Student: A phenylalanine sits just after two acidic residues in a loop of our target, a DUF2829 domain-containing protein from Staphylococcus. What suits the surface around it?

The target sequence is: MNIQDATKLATKHLVTMTRSEWDTSHKTEILPTNDEFLQCIVVGKNGNSITKYWEPSANDLLADDWIVKGQE

The starting minibinder is: SNKSIAILFTLIVSIILILAKYAKKKKLSRKEMKEVIEEMAKVRVKEYQKAEGDIETYRAINRIFLDSVEMFKKANQ

Co-folded model of the target and the binder:
């Protein structure tokens, strides 16, 4: 799905979203929020990057391989 | 399940302990508020890893975390 639909579902269900492309090396997930201190949080499988803003590339914004945790 | 209950209990207790450290401080700066929220977010990640794909536990972790951040922000106004 595109990033807009993924963000809507992830926010509605309080879950993360990820790109299927990211599944090859280490699983990075994004928790989107409207909180002014959190915004979109990067969450890794074993990661400790939990308060850094997600810094998307243009390819990430335009991608159509977004998946939402629990909707596959 | 008992694992899910333990995860959520640990999350709540850890957040309470973090907030208790700042309970007597008043008028935290925006930078100080961000640091407290970051400390809470580290606990969220730790407990999230224990849930290992249990969607309902994951949703509960995120709900508790986000509600705790809102409560902290309101208390610091």
């Amino acid at each position: 799905m595109n990033i807009q639909d993924a963000t809507k579902l992830a926010t509605k269900h309080l879950v993360t979203m990820t790109r299927s492309e990211w599944d090859t090396s280490h699983k990075t997930e994004i928790l989107p929020t409207n909180d002014e201190f959190l915004q979109c949080i990067v969450v890794g499988k074993n990661g400790n990057s939990i308060t850094k803003y997600w810094e998307p590339s243009a390819n990430d914004l335009l991608a159509d391989d977004w998946i939402v945790k629990g909707q596959e | 399940s008992n694992k899910s209950i333990a995860i959520l209990f640990t999350l709540i207790v850890s957040i309470i302990l973090i907030l208790a450290k700042y309970a007597k401080k008043k008028k935290l700066s925006r930078k100080e508020m961000k640091e407290v929220i970051e400390e809470m977010a580290k606990v969220r990640v730790k407990e999230y890893q224990k849930a290992e794909g249990d969607i309902e536990t994951y949703r509960a972790i995120n709900r508790i975390f986000l509600d705790s951040v809102e409560m902290f922000k309101k208390a610091n106004q």

Tutor: Every structure and outcome here comes from computation, with no measured affinity behind it. Each design is compared with the parent, the best design so far. The starting minibinder has no reliable placement on the target.

Student: What does Ala41 to Phe do in the binder's second helix?

Tutor: It is predicted to be helpful, and this design becomes the parent. The binder now has a defined placement, with Phe41 against the target's strand residues Ile41, Ile50, Thr51 and Lys52. A large ring can probably cover nonpolar surface that a methyl group leaves bare.

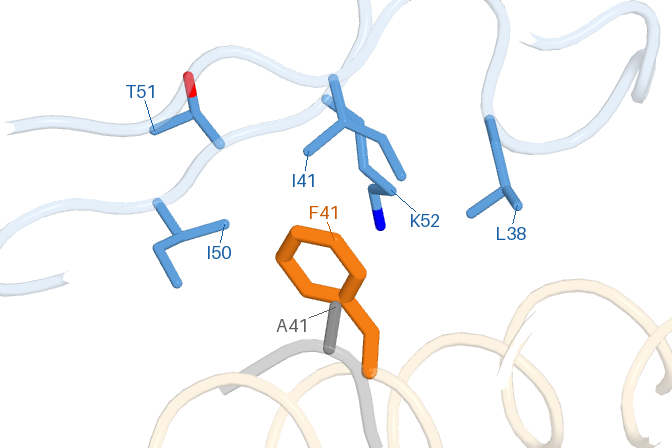
The binder's Ala41 to Phe edit is shown with the old side chain gray, the new one orange, and target residues Leu38, Ile41, Ile50, Thr51 and Lys52 blue. These views use one predicted model apiece and draw its polar contacts as dashes; the text goes by what most predictions agree on, which may be fewer bonds.

Student: And Ser4 to Glu, in the first helix?

Tutor: That edit is predicted to be harmful. Neither side chain touches the target consistently, so the contacts do not explain the result.

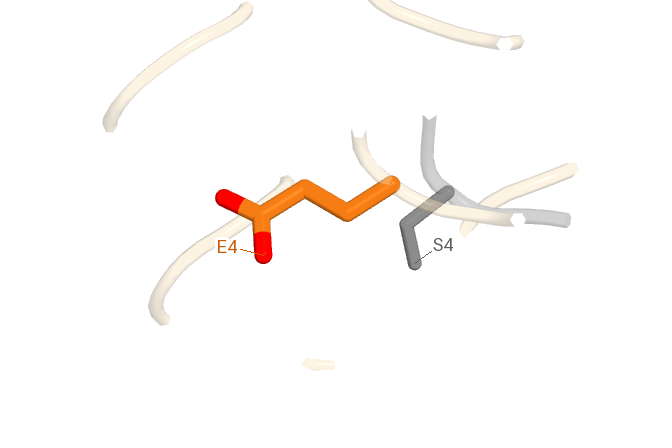
The binder's Ser4 to Glu edit has no target residue near enough to draw.

Student: What about Arg30 to Glu in the second helix, with Phe65 to Tyr in the third?

Tutor: Together they are predicted to be very harmful, and the placement becomes uncertain. In the parent, Arg30 forms a salt bridge with target Glu36 and rests on target Phe37, while Phe65 meets target Leu38. Charge repulsion or a poorly accommodated hydroxyl could be responsible, but neither edit is isolated.

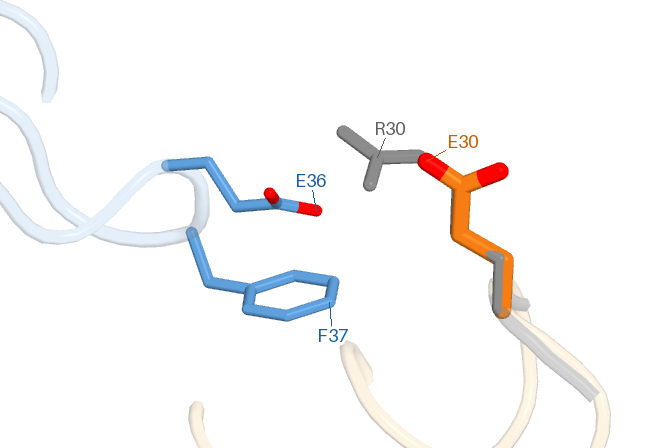
The binder's Arg30 to Glu edit is overlaid on the parent's pose beside target Glu36 and Phe37.

Student: How does Val45 to Ala fare in the second helix?

Tutor: It is predicted to be harmful. Valine lies against target Ile50, whereas alanine only grazes target Ser49. Binder Glu38 and Phe41 lose target Lys52, and binder Lys34 trades target Phe37 for Tyr53. In this parent, the smaller side chain seems to let the helix shift.

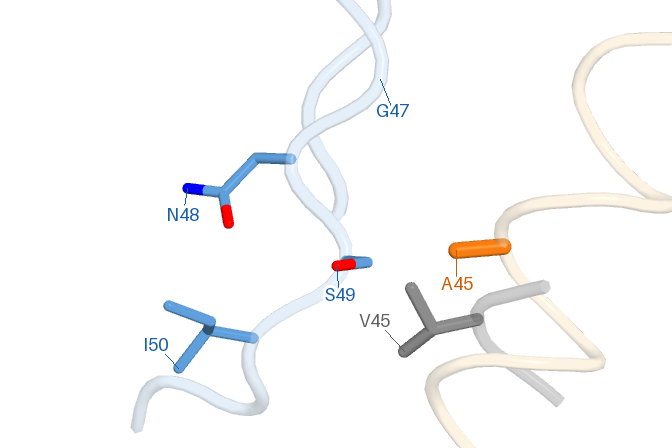
The binder's Val45 to Ala edit appears with target Gly47, Asn48, Ser49 and Ile50.

Student: In the third helix, what comes of Val69 to Lys?

Tutor: Lysine is predicted to be harmful there. Valine only brushes target Asp35, and although a positive charge might seem suited to that neighbor, the design has no dependable placement. A nearby acid does not guarantee a salt bridge.

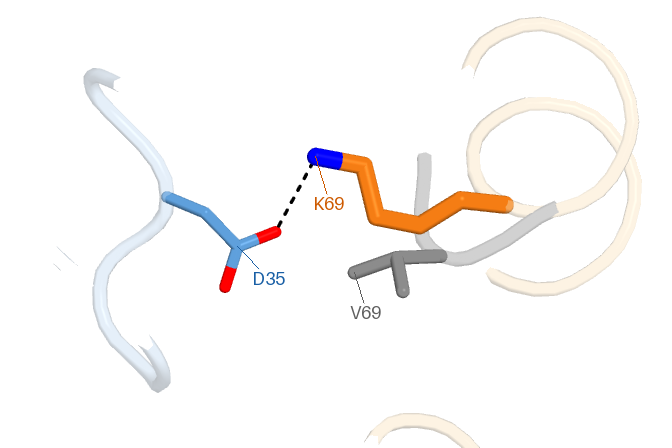
The binder's Val69 to Lys edit is drawn beside target Asp35.

Student: What about a smaller residue, Val69 to Ala?

Tutor: This too is predicted to be harmful, again leaving the placement unresolved. Valine's faint contact with target Asp35 hardly explains that.

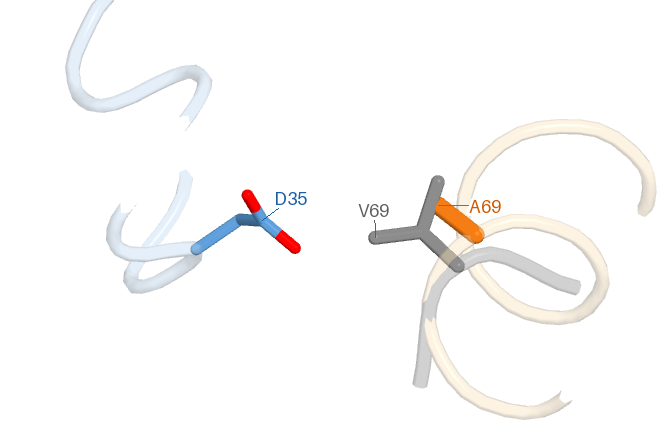
Target Asp35 accompanies the binder's Val69 to Ala edit.

Student: And a larger one, Val69 to Tyr?

Tutor: Tyrosine is predicted to be very harmful, with no trustworthy placement. Charged, smaller and bulkier replacements all trail valine, which suggests that a compact, branched nonpolar group fits here, perhaps supporting the binder's own fold.

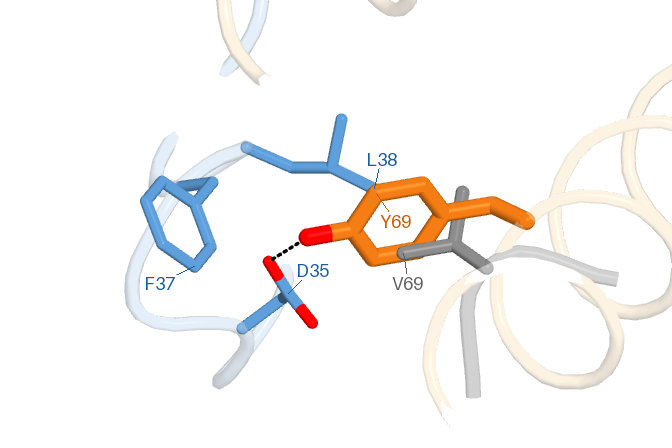
The binder's Val69 to Tyr edit appears with target Asp35, Phe37 and Leu38.

Student: Does Leu66 to Ile, on the same helix, matter?

Tutor: Yes, it is predicted to be harmful. Leucine sits against target Thr33, while the isoleucine design cannot be placed reliably. The two are equal in size, but isoleucine branches closer to the backbone, so shape may be the issue.

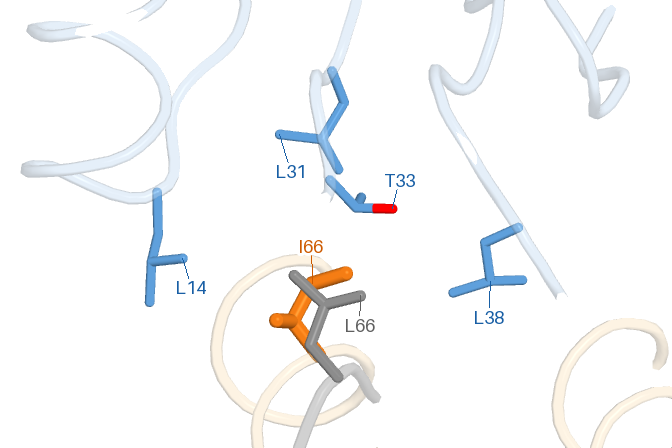
The binder's Leu66 to Ile edit is shown among target Leu14, Leu31, Thr33 and Leu38.

Student: What about Ile37 to Tyr, in the binder's second helix?

Tutor: That edit is predicted to be very harmful. Isoleucine rests against target Phe37, whereas the tyrosine design has no settled placement. An aromatic neighbor does not always call for another ring, and tyrosine may be too bulky or too polar for this space.

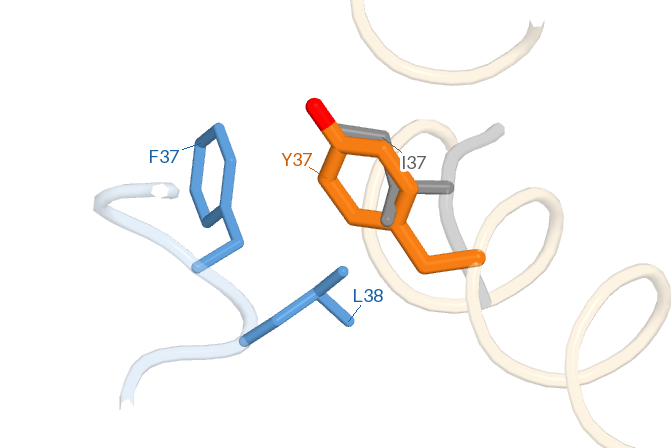
Target Phe37 and Leu38 are drawn with the binder's Ile37 to Tyr edit.

Student: Suppose Met33 to Glu, in the second helix, accompanies Leu66 to Ile?

Tutor: The pair is predicted to be very harmful, and the placement is again uncertain. The parent's Met33 lies on target Phe37, and its Leu66 on target Thr33. Since the setback exceeds that of isoleucine alone, a charge beside the aromatic ring probably adds a cost.

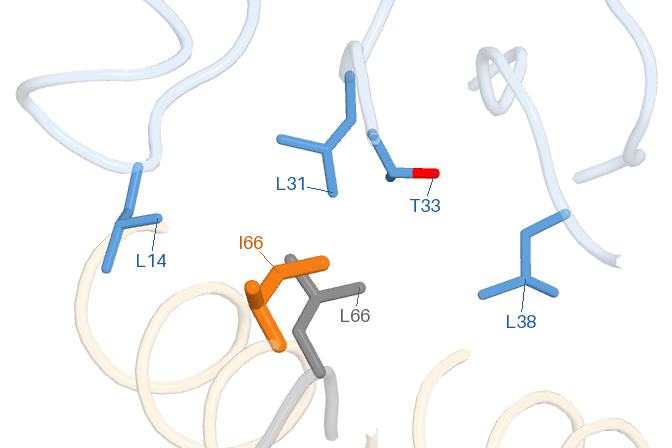
The binder's Leu66 to Ile edit appears with target Leu14, Leu31, Thr33 and Leu38.

Student: What happens with Glu38 to Asp in the second helix?

Tutor: It is predicted to be helpful and is carried into the new parent. Both acids form a salt bridge with target Lys52. The shorter one may hold it with less flexibility, though the contacts do not settle this. Binder Lys34 also comes near that lysine, a like-charge approach that is apparently tolerated.

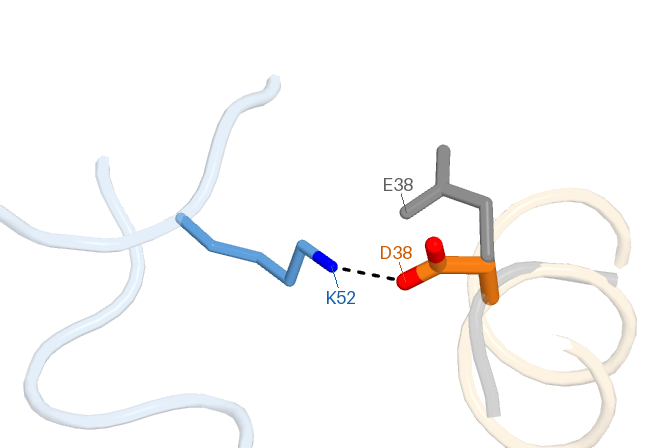
The binder's Glu38 to Asp edit is shown beside target Lys52.

Student: How about Tyr48 to Asn in the second helix, with Tyr58 to Lys in the third?

Tutor: That combination is predicted to be very harmful, leaving no clear placement. The parent's Tyr48 covers target Val43, Gly47 and Ile50, and its Tyr58 lies along target Lys69. Asparagine offers less nonpolar surface, and lysine would face a like charge. Either could contribute.

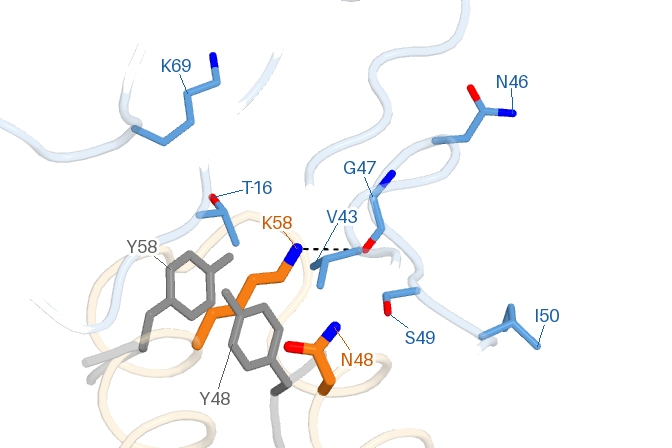
The binder's Tyr48 to Asn and Tyr58 to Lys edits appear with target residues including Val43, Gly47, Ile50 and Lys69.

Student: What does the uncharged edit Met33 to Gln do?

Tutor: Glutamine is predicted to be very harmful. It only skims target Phe37, which methionine contacts well. Several binder residues gain target Leu38, but binder Ile55 loses target Val15, and binder Arg59 loses its hydrogen bond to the backbone of target His13. As with glutamate, a polar end seems a poor partner for the ring.

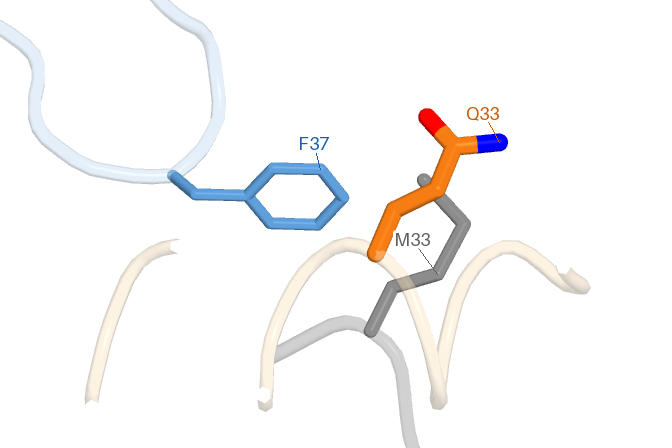
The binder's Met33 to Gln edit is drawn beside target Phe37.

Student: And Arg44 to Tyr together with Val45 to Ala, both in the second helix?

Tutor: They are predicted to be very helpful, and both enter the parent. Arg44 only grazes target Leu31, Ile41, Val43 and Ile50, whereas Tyr44 settles against target Ile41. Ala45 now keeps valine's contact with target Ile50. A ring plausibly suits this nonpolar patch better than a charge. Alanine alone is unfavorable in an earlier parent, but no design isolates tyrosine, so the gain belongs to the pair.

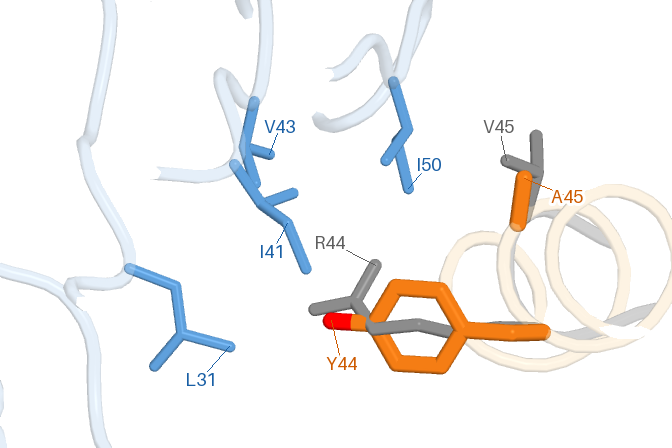
The binder's Arg44 to Tyr and Val45 to Ala edits are shown with target Leu31, Ile41, Val43 and Ile50.

Student: What follows from Phe41 to Trp in the binder?

Tutor: The bigger ring is predicted to be harmful. It keeps target Ile41, Ile50, Thr51 and Lys52 and adds Leu38, so lost contacts are not the explanation. It may fit the space less comfortably.

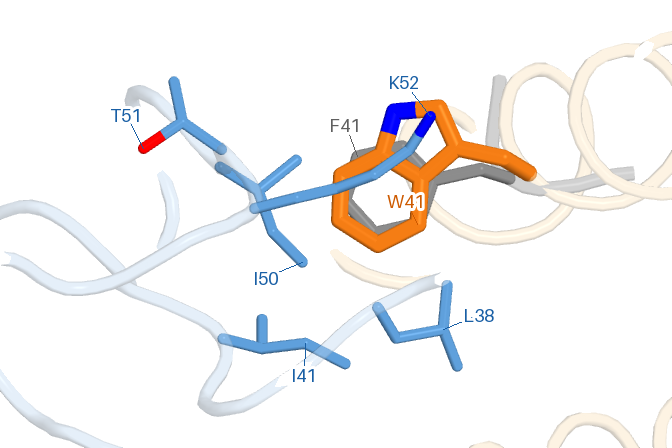
The binder's Phe41 to Trp edit appears among target Leu38, Ile41, Ile50, Thr51 and Lys52.

Student: And Phe41 to Ala, restoring the starting residue?

Tutor: Reverting is predicted to be harmful. Of the ring's target partners, alanine retains only Ile50. Despite some new contacts elsewhere, binder Asp38 loses its salt bridge and binder Tyr44 leaves target Ile41. Phenylalanine appears to be the best size of the three.

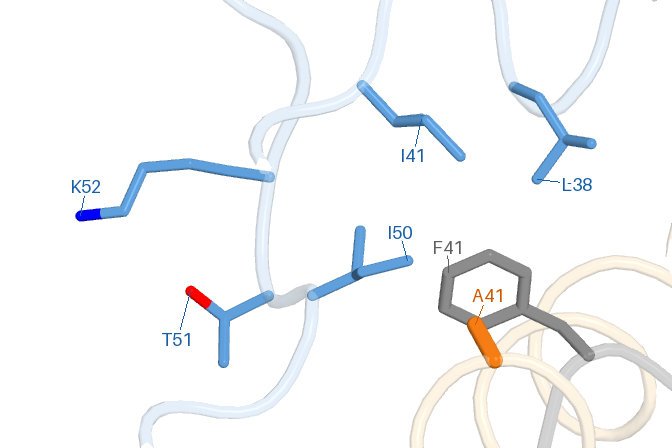
Target Leu38, Ile41, Ile50, Thr51 and Lys52 are drawn around the binder's Phe41 to Ala edit.

Student: What about Lys34 to Met with Ile37 to Leu, in the second helix?

Tutor: These edits are predicted to be harmful. Both positions still touch target Phe37, and the like-charge approach to target Lys52 disappears. However, binder Arg30 loses its contact with that ring, while binder Phe41 gains target Leu38. Altered packing may outweigh the relief of repulsion, though neither edit can be singled out.

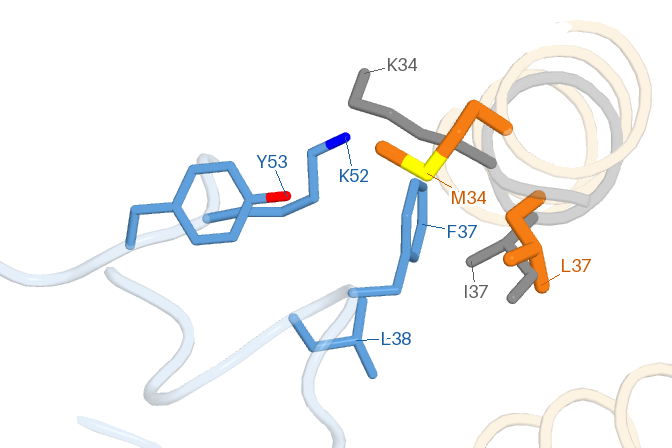
The binder's Lys34 to Met and Ile37 to Leu edits appear with target Phe37, Leu38, Lys52 and Tyr53.

Student: How does the binder fare with Asp38 to Ser and Tyr58 to Glu?

Tutor: The pair is predicted to be harmless, leaving things about level, so the parent stays. Ser38 replaces the salt bridge to target Lys52 with a hydrogen bond, while Glu58 replaces packing against target Lys69 with a salt bridge. A loss and a gain may cancel.

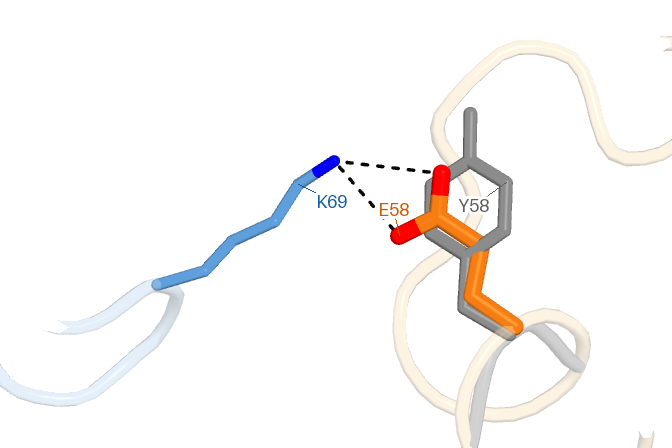
The binder's Tyr58 to Glu edit is shown beside target Lys69.

Student: And Asn62 to Met with Lys73 to Leu, in the third helix?

Tutor: Those edits are predicted to be very harmful. Met62 still meets target Leu31 but lacks asparagine's hydrogen bond to the backbone of target Leu14. Leu73 still meets target Phe37 but lacks lysine's salt bridge to target Asp35. Contacts with target Val15, Thr33 and Lys69 also vanish, suggesting that one or both polar links position this helix.

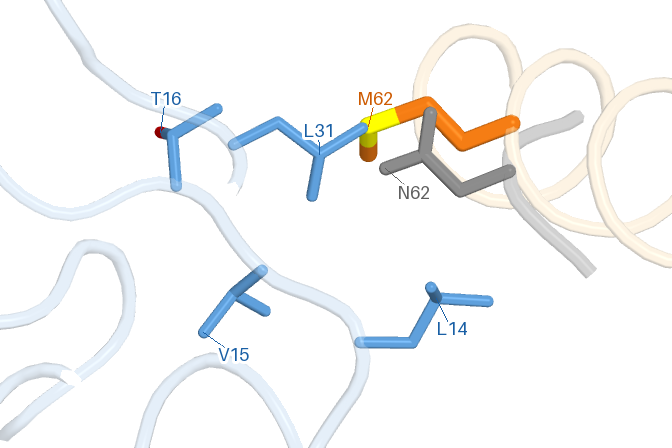
The binder's Asn62 to Met edit is drawn with target Leu14, Val15, Thr16 and Leu31.

Student: Which design is best overall?

Tutor: The one carrying Ala41 to Phe, Glu38 to Asp, Arg44 to Tyr and Val45 to Ala. It is predicted to be far better than the start, with a confidently modelled interface.

Its sequence is: SNKSIAILFTLIVSIILILAKYAKKKKLSRKEMKEVIDEMFKVYAKEYQKAEGDIETYRAINRIFLDSVEMFKKANQ

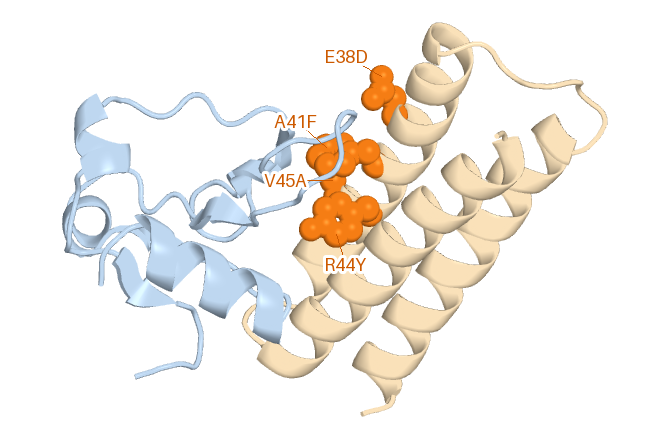
The whole complex shows the target in pale blue, the binder in pale orange, and side chains that differ from the start as orange spheres.

Student: So what does this target want from a binder?

Tutor: The predictions favor nonpolar cover for two patches. Over the target's strand residues Ile41, Val43 and Ile50, they favor the binder's Phe41 and Tyr48, plus Tyr44 paired with Ala45. Around the target's Thr33, Phe37 and Leu38, they favor the binder's Met33, Ile37, Phe65 and Leu66, with Val69 nearby.

They also favor keeping polar partners: binder Arg30 and Lys73 for target Glu36 and Asp35, binder Asp38 for target Lys52, and binder Asn62 for the target backbone. The evidence for binder positions 30, 44, 48, 62, 65 and 73 comes only from combined edits. In the binder, the predictions argue against polar residues at 33, oversized rings at 37, 41 or 69, alanine at 41 or 69, lysine at 69, and isoleucine at 66.